Biochemist: Which surface does this minibinder cover? The target is a STAS/SEC14 domain-containing protein from Hymenobacter.

Target sequence: MPMALHTLYDAPTLTISYDYANDWLYLDWHGALDDESVMTGALKLLELLKQQNCSKVLNDNTRITGLWADAAKWGSDVFFPMLYEAGCRYFSWVYSPERYSQLSAQLAVQHTTAGITIMTFQSLDTATEWLQRM

Starting binder: QNLSGFEGKTFVMKDADESVVERVVKASGLSDEQKKILRELLREYIAKAKADPSRRDKTVSLLDFAKTFIFLAEKVLAGEIKELPDRNFRIR

In silico complex, binder last:
């Protein structure tokens, strides 16, 4: 399925778009992330997910670097439960090739208590296809 | 695949055994070759998840679990994935 993106939010480290073909939010992170930028972007996702009434998120970390372990822990303990309550059910996560950013993402996913089905992938194509099947 | 009857069903990971594996395999509609891959993936994941304190007490959607592992088996056979992604299921 080709993507049909409409940009909803465009910031220095994150572009969030609605994909009309797949009916989900696409998060295109870029640059060197830190805890603050991750938390700010996550809260924007929460706002937009409520507005779009989407149950699916495609989270693309392929172009980021940086260590954001505190934001990852916050993500697992606080953010993902809020996202679940807002209606998210499936979250497809494409890892950064950069070691510290990948480890931060692993921390968030491994310890979350939320009821969202989260899968991680090394490639955007595989992540997209899995999410389409859900 | 025919996953009718899976929606709304759950299991706790520590209670998963061969009955879950065979239930998913039977519903998969996959070739015999893909079914072998699917069994291996399910058994490996379940064994690891049962040994992991962060996963073994989690309630898992049977439908989501089945859809995901059938997808992964197809990708492994196609050579698009070499091994399981190291990821946990989460449930509502």
């Amino acid at each position: 399925m080709p993507m049909a993106l409409h940009t909803l939010y465009d910031a220095p480290t994150l572009t969030i778009s609605y994909d009309y073909a797949n009916d989900w939010l696409y998060l295109d992170w870029h640059g060197a992330l830190d805890d603050e930028s991750v938390m700010t972007g996550a809260l924007k996702l929460l706002e937009l997910l409520k507005q779009q009434n989407c149950s699916k998120v495609l989270n693309d970390n392929t172009r980021i670097t940086g260590l954001w372990a505190d934001a990852a822990k916050w993500g697992s303990d606080v953010f993902f439960p809020m996202l679940y309550e807002a209606g998210c059910r499936y979250f497809s996560w494409v890892y950064s090739p950069e070691r510290y950013s990948q480890l931060s993402a692993q921390l968030a996913v491994q310890h979350t208590t939320a009821g969202i089905t989260i899968m991680t992938f090394q490639s955007l194509d595989t992540a997209t296809e899995w999410l389409q099947r859900m | 695949q025919n996953l009718s009857g899976f929606e709304g069903k759950t299991f706790v990971m520590k209670d998963a055994d061969e009955s879950v594996v065979e239930r998913v395999v039977k519903a998969s509609g996959l070739s015999d070759e893909q079914k072998k891959i699917l069994r291996e993936l399910l058994r490996e994941y379940i064994a690891k998840a049962k040994a992991d304190p962060s996963r073994r007490d989690k309630t898992v959607s049977l439908l989501d679990f089945a859809k995901t592992f059938i997808f992964l088996a197809e990708k492994v056979l196609a050579g698009e994935i070499k091994e399981l992604p190291d990821r946990n299921f989460r449930i509502r």

Structural biologist: It covers the target strand from Thr117 to Phe121, nearby loops, and a helix bearing Thr126, Glu129, Trp130 and Arg133, mainly using its own third helix and third strand. All structures and binding outcomes here are computed predictions, not measurements.

Biochemist: Each step builds on the best design so far, our baseline. Take F71M first: if I drop it from the panel, do I miss a better binder?

Structural biologist: No, drop it; predicted binding declines sharply. Phe71, on the binder's third helix, rests against target Phe121, Thr126, Glu129, Trp130 and Arg133. Methionine loses Phe121 and Thr126, suggesting that a flexible chain fills this site less well than a broad ring.

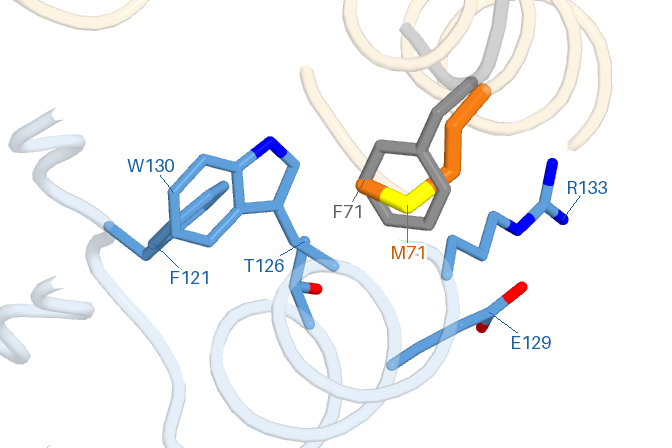
F71M, with the old side chain gray, the new one orange, and target residues including Phe121, Thr126 and Trp130 blue. Each close-up shows one of several predicted models, with close polar atoms joined by dashes; the text goes by what most predictions agree on, which may be fewer bonds.

Biochemist: How would you tag R92K: better, worse or tie?

Structural biologist: A predicted tie, so the baseline stays. At the binder's tail, lysine keeps arginine's contact with target Tyr84 and adds a salt bridge to Glu85, which brings no evident benefit.

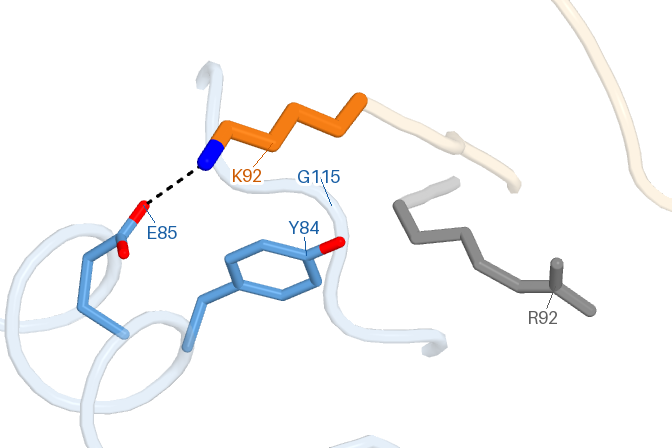
R92K beside target Tyr84, Glu85 and Gly115.

Biochemist: Does K75N enhance affinity over the baseline?

Structural biologist: No, predicted affinity is greatly diminished. Lys75 on the binder's helix forms a salt bridge with target Glu129, which the shorter, neutral asparagine only grazes. Binder Arg87 and Arg92 also lose their respective contacts with target Met119 and Tyr84. The missing charge pair is a likely cause.

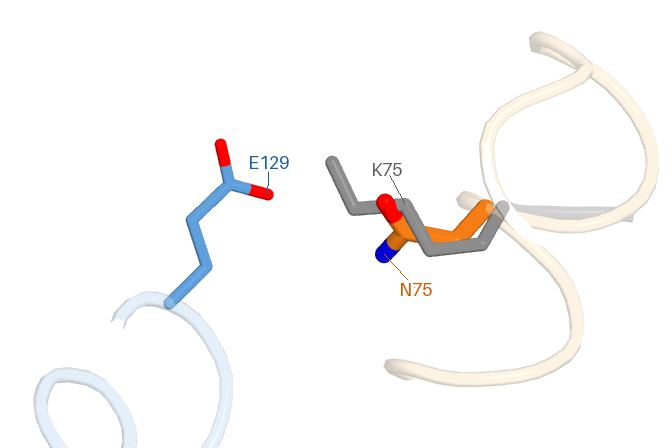
K75N beside target Glu129.

Biochemist: Is N88A with R90G better, worse or the same?

Structural biologist: Better in the prediction, and it becomes the baseline. On the binder's third strand, Asn88 only brushes target Gln110 and Ile118, whereas Ala88 makes a backbone-to-backbone hydrogen bond with Ile118. In the following loop, binder Arg90 bonds to the target's Thr112 backbone and leans on Ala114 and Gly115; glycine just skims Gly115 through Thr117. Smaller residues may let the strands pair more closely, but neither substitution can be credited alone.

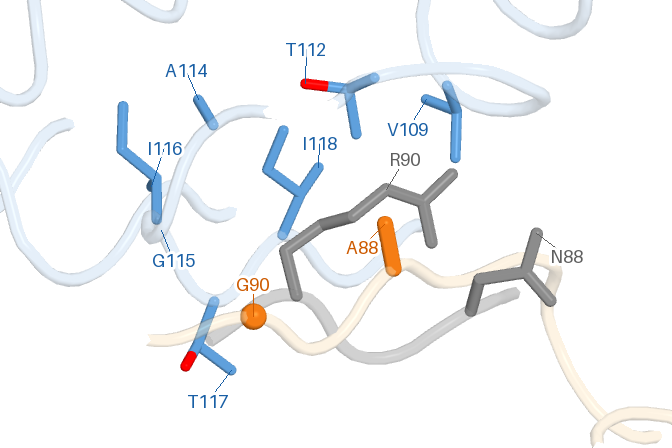
N88A and R90G with target Thr112, Gly115, Thr117 and Ile118.

Biochemist: Does R87I compromise binding relative to that baseline?

Structural biologist: No, it's a large predicted improvement, and it is carried forward. Both side chains lie against target Met119, but isoleucine is nonpolar and favors strands, which plausibly suits this spot. Elsewhere, binder Arg55 gains hydrogen bonds to the target backbone at Val109, Gln110 and Thr112, while binder Pro85 leaves Met119.

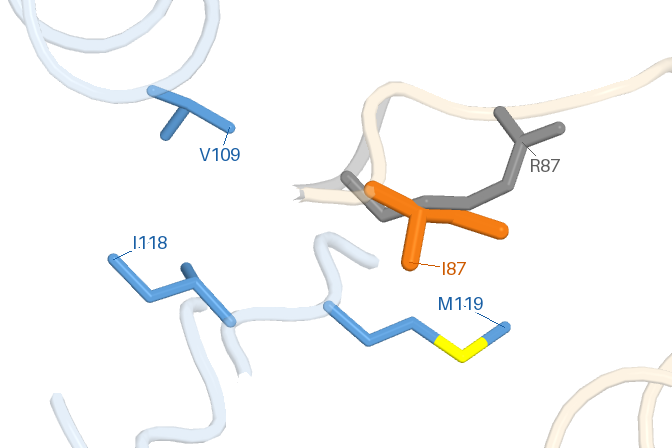
R87I with target Val109, Ile118 and Met119.

Biochemist: Would discarding D64K mean missing a better binder?

Structural biologist: No, modelled binding falls steeply. Asp64 on the binder's helix hydrogen-bonds to target Tyr90 and sits against both Tyr90 and Met134. Lysine retains only the packing with Tyr90, so a short hydrogen-bond acceptor seems the better fit.

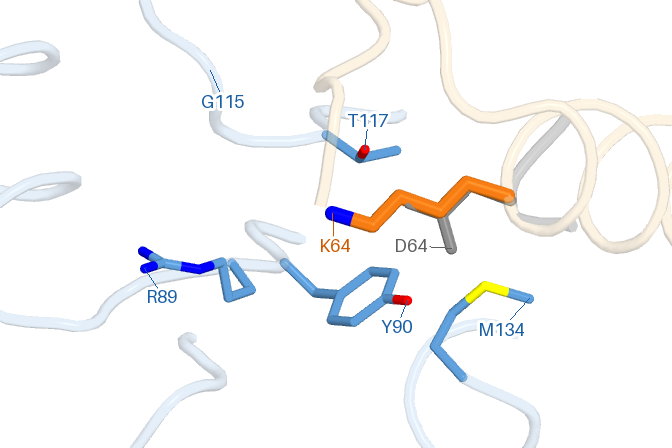
D64K with target Tyr90, Thr117 and Met134.

Biochemist: Better, worse or tie for S54V with G90A?

Structural biologist: Worse, by prediction. Binder loop position 54 makes only glancing contacts with either side chain. In the current baseline, binder Gly90 hydrogen-bonds through its backbone to target Thr117; alanine trades that for contact with Gly115. Binder Asp86 also loses its bond to target Gln110. Glycine's flexibility may matter, though this step doesn't isolate it.

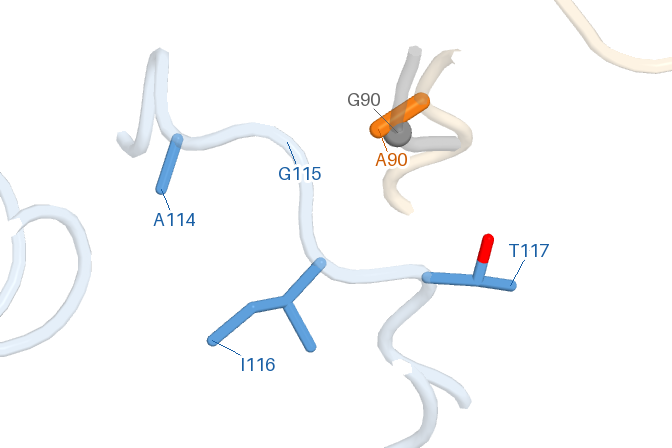
G90A with target Ala114, Gly115, Ile116 and Thr117.

Biochemist: Does D86F with A88M show enhanced affinity?

Structural biologist: No, expected affinity is comparable, so neither is kept. Phenylalanine at binder loop position 86 replaces aspartate's hydrogen bonds to target Tyr95 and Gln110 with packing against Val109, Gln110 and Ile118. Binder Arg55 loses its bonds to the target backbone. Both substituted positions retain their backbone pairing, with target Thr120 and Ile118 respectively, which may explain the tolerance.

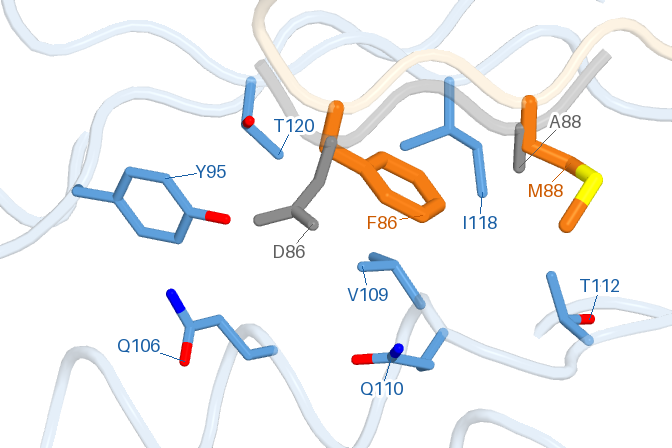
D86F and A88M with target Tyr95, Val109, Gln110, Ile118 and Thr120.

Biochemist: How does I81L with F89S compare: better, worse or the same?

Structural biologist: Far worse in the model. Binder loop residue Ile81 nestles against target Phe121 and Thr126, while leucine finds no stable contact. On the binder's strand, Phe89 covers target Thr117, but serine meets Val109 instead. The binder shifts, losing its Arg55 bonds, while its Lys58 bonds to the target's Thr112 backbone and its Asp64 to target Thr117. Lost nonpolar packing at either position could be responsible.

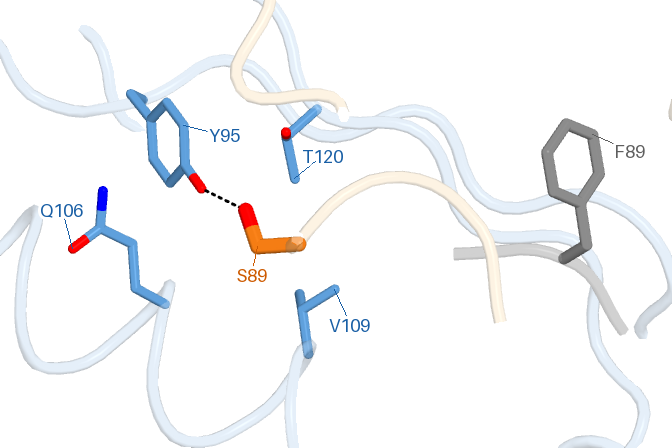
F89S with target Tyr95, Gln106, Val109 and Thr120, the old binder superimposed on the new pose.

Biochemist: Does F71N with I87E compromise binding?

Structural biologist: Yes, severely, according to the prediction. The variant has no reliable placement, so its contacts can't be read. It removes the binder's ring beside target Phe121 and Trp130 and replaces the isoleucine on target Met119 with a charge. Either could plausibly disrupt nonpolar packing.

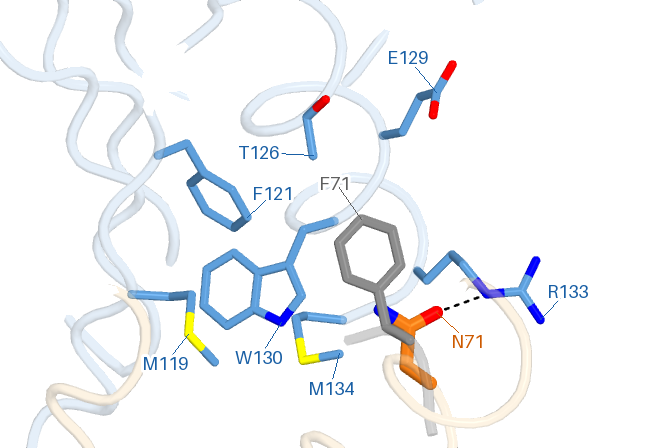
F71N with target Met119, Phe121 and Trp130.

Biochemist: If I leave out K67R with E74R, am I passing up a better binder?

Structural biologist: No, predicted binding is much weaker. Position 67 on the binder's helix touches target Met134 either way. Binder Glu74, however, forms a salt bridge with target Arg133, and arginine puts a like charge there instead. Binder Ile81 also loses target Phe121. Repulsion is a reasonable suspect, although binder Lys75 no longer sits near Arg133 and the substitutions aren't separated.

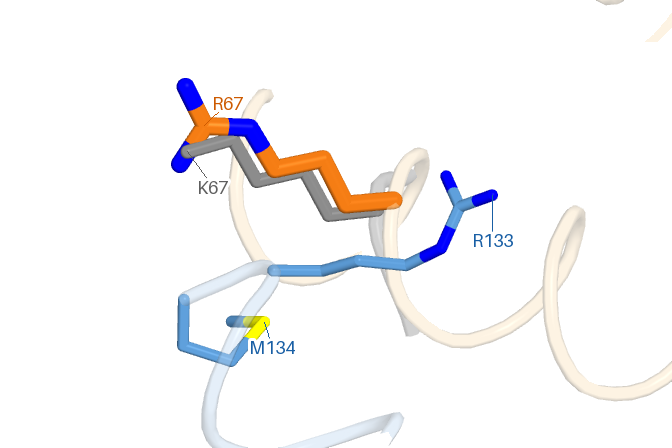
K67R with target Arg133 and Met134.

Biochemist: Which tag does F71W get: better, worse or tie?

Structural biologist: A computed tie, so the binder keeps Phe71. Tryptophan reaches the same target residues, including Phe121 and Thr126, and adds a hydrogen bond to Glu129. Contacts from binder Arg55, Lys58 and Lys75 rearrange somewhat. Set beside methionine, this suggests that a large aromatic ring is what counts.

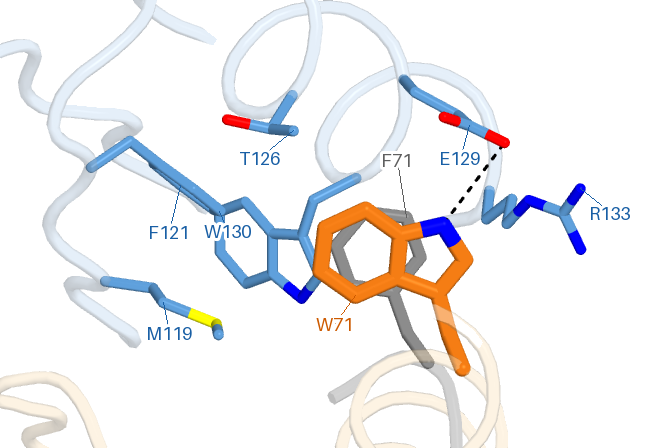
F71W with target Phe121, Thr126, Glu129 and Trp130.

Biochemist: Is affinity enhanced by T68D with G90E?

Structural biologist: No, it's predicted to be greatly diminished, and the model can't place the binder with confidence. In the baseline, binder helix residue Thr68 touches target Met119 and hydrogen-bonds to Trp130, while binder Gly90 bonds to target Thr117. Burying a charge or restricting the loop could each be costly.

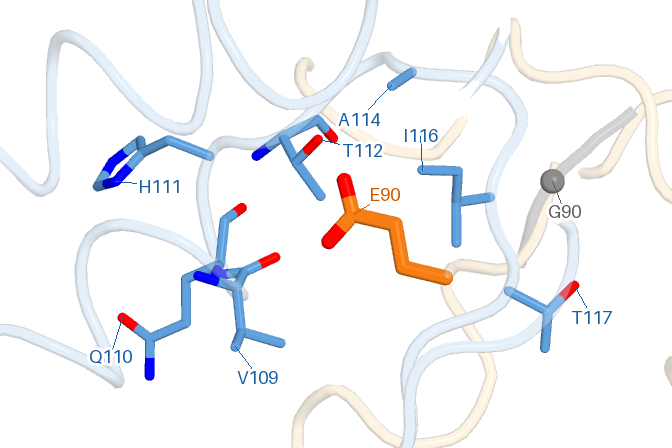
G90E with target Thr112, Ile116 and Thr117, the variant superimposed on the earlier design's pose.

Biochemist: Is T68F better, worse or the same as the baseline?

Structural biologist: Predicted to be far worse. Phenylalanine contacts target Met119, Phe121 and Trp130 but lacks threonine's hydrogen bond to Trp130. Binder Asp64 gains a bond to target Thr117, binder Phe89 reaches Met119, and binder Arg55 loses its bonds. Despite the added packing, I infer that this position suits a small hydroxyl-bearing side chain.

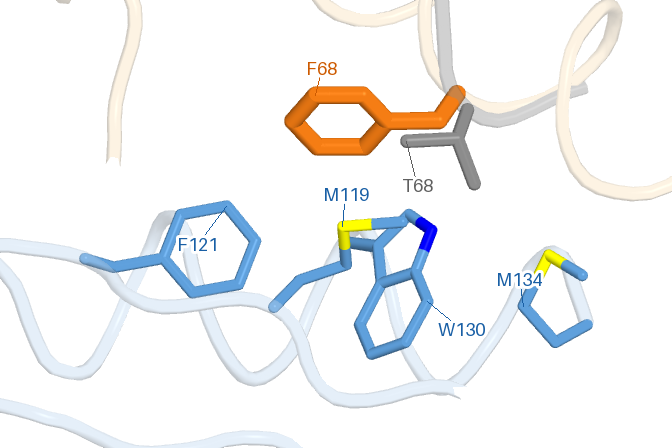
T68F with target Met119, Phe121, Trp130 and Met134.

Biochemist: Does R55T with I91E compromise binding?

Structural biologist: No, modelled binding roughly matches the baseline, which stays. Threonine in the binder's loop gives up arginine's bonds to the target backbone at Val109, Gln110 and Thr112, and binder Lys58 loses its bond to target Thr113. Binder position 91 hardly meets the target in either form. Those loop bonds therefore look dispensable, unless the glutamate somehow compensates.

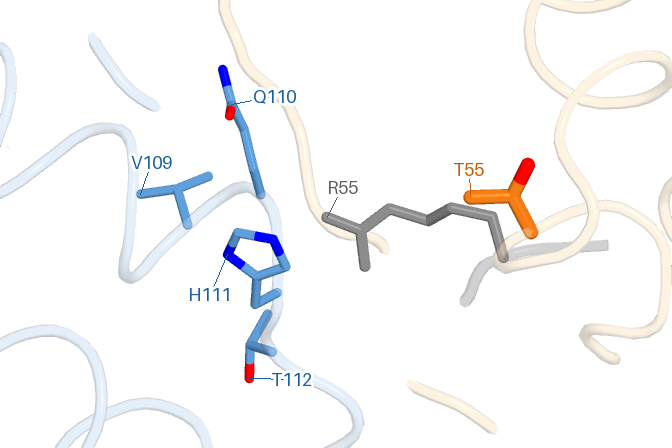
R55T with target Val109, Gln110, His111 and Thr112.

Biochemist: Suppose I drop E74K with G90A. Do I lose a better binder?

Structural biologist: No, expected binding declines a great deal. Binder Lys74 has no lasting target contact, so the salt bridge to target Arg133 disappears. Binder Ala90 lacks glycine's bond to target Thr117, and binder Ile81 slips off target Phe121. Both substitutions echo earlier unfavorable pairs, but their shares remain unknown.

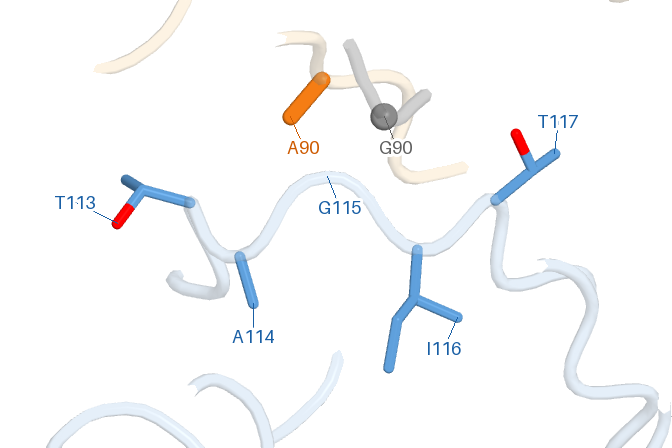
G90A with target Thr113 through Thr117.

Biochemist: Tag R92M for me: better, worse or tie?

Structural biologist: Tie, as predicted binding hardly moves, and the baseline is unchanged. The binder's terminal arginine now only brushes target Arg89, and methionine only brushes Tyr84 and Gly115. As with lysine, the position seems to contribute little.

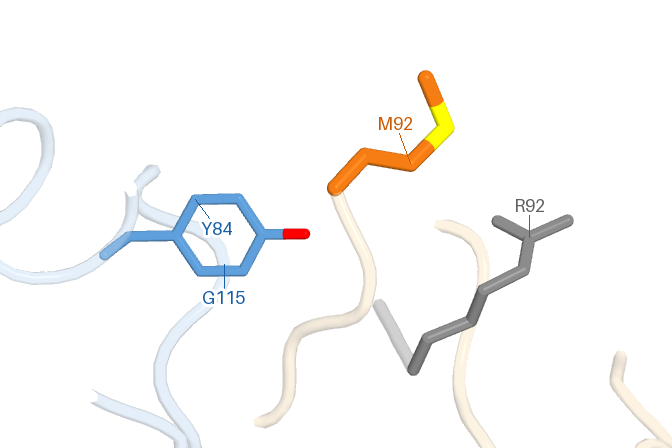
R92M with target Tyr84 and Gly115, the old binder superimposed on the new pose.

Biochemist: Does F71K with A88Y enhance affinity?

Structural biologist: No, computed affinity is far lower, with no trustworthy pose to inspect. Lysine replaces the binder's ring beside target Phe121 and Arg133 with a positive charge, and tyrosine adds bulk where binder Ala88 pairs with target Ile118. Losing the ring fits the other results at position 71, but tyrosine may contribute.

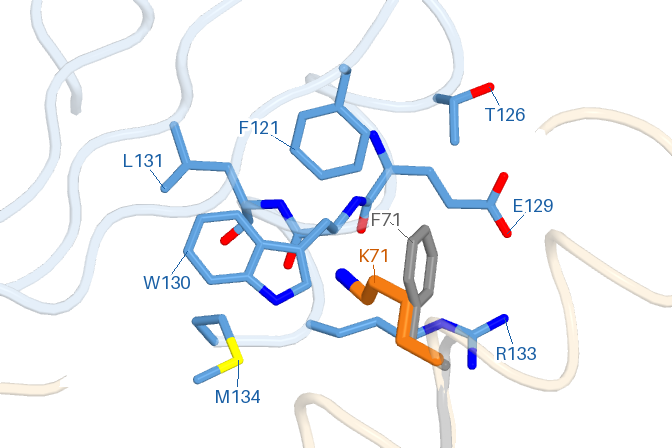
F71K with target Phe121, Trp130 and Arg133, the variant superimposed on the earlier design's pose.

Biochemist: Which design ranks best overall?

Structural biologist: The one carrying R87I, N88A and R90G. Its predicted binding is far better than the starting design's, and its interface is modelled with confidence.

Final binder: QNLSGFEGKTFVMKDADESVVERVVKASGLSDEQKKILRELLREYIAKAKADPSRRDKTVSLLDFAKTFIFLAEKVLAGEIKELPDIAFGIR

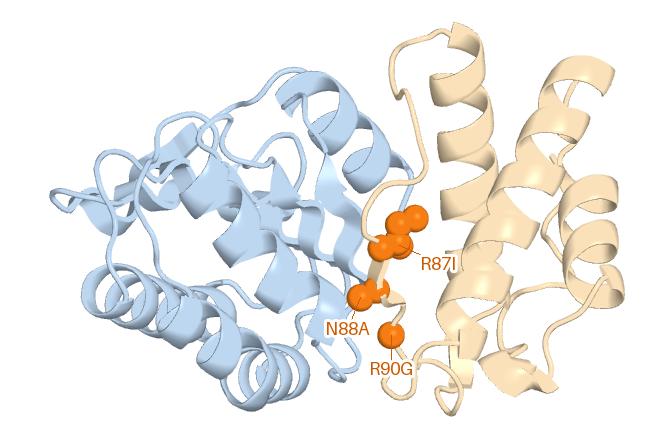
The final complex, with the target pale blue, the binder pale orange, and side chains that differ from the start as orange spheres.

Biochemist: So what does this target want from a binder?

Structural biologist: On the binder's helix, the predictions favor phenylalanine or tryptophan at 71, reaching target Phe121 and Thr126. Around it they favor short hydrogen-bonding residues, Asp64 for target Tyr90 and Thr68 for target Trp130. They also favor complementary charges: Lys75 for target Glu129 and, judging from paired substitutions, Glu74 for target Arg133.

Along the binder's strand, they favor nonpolar isoleucine at 87 against target Met119, backbone pairing with target Ile118 and Thr120, and the combination of Ala88 and Gly90. Binder Ile81 and Phe89 look worth keeping, though they are only changed together. Binder positions 55, 91 and 92 appear tolerant, as do 86 and 88 while their backbone pairing holds.

The predictions argue against removing the ring at 71, putting bulk at 68, reversing the charge at 64 or 74, or losing the salt bridge at 75. Less certainly, they also disfavor acidic residues at 68, 87 and 90.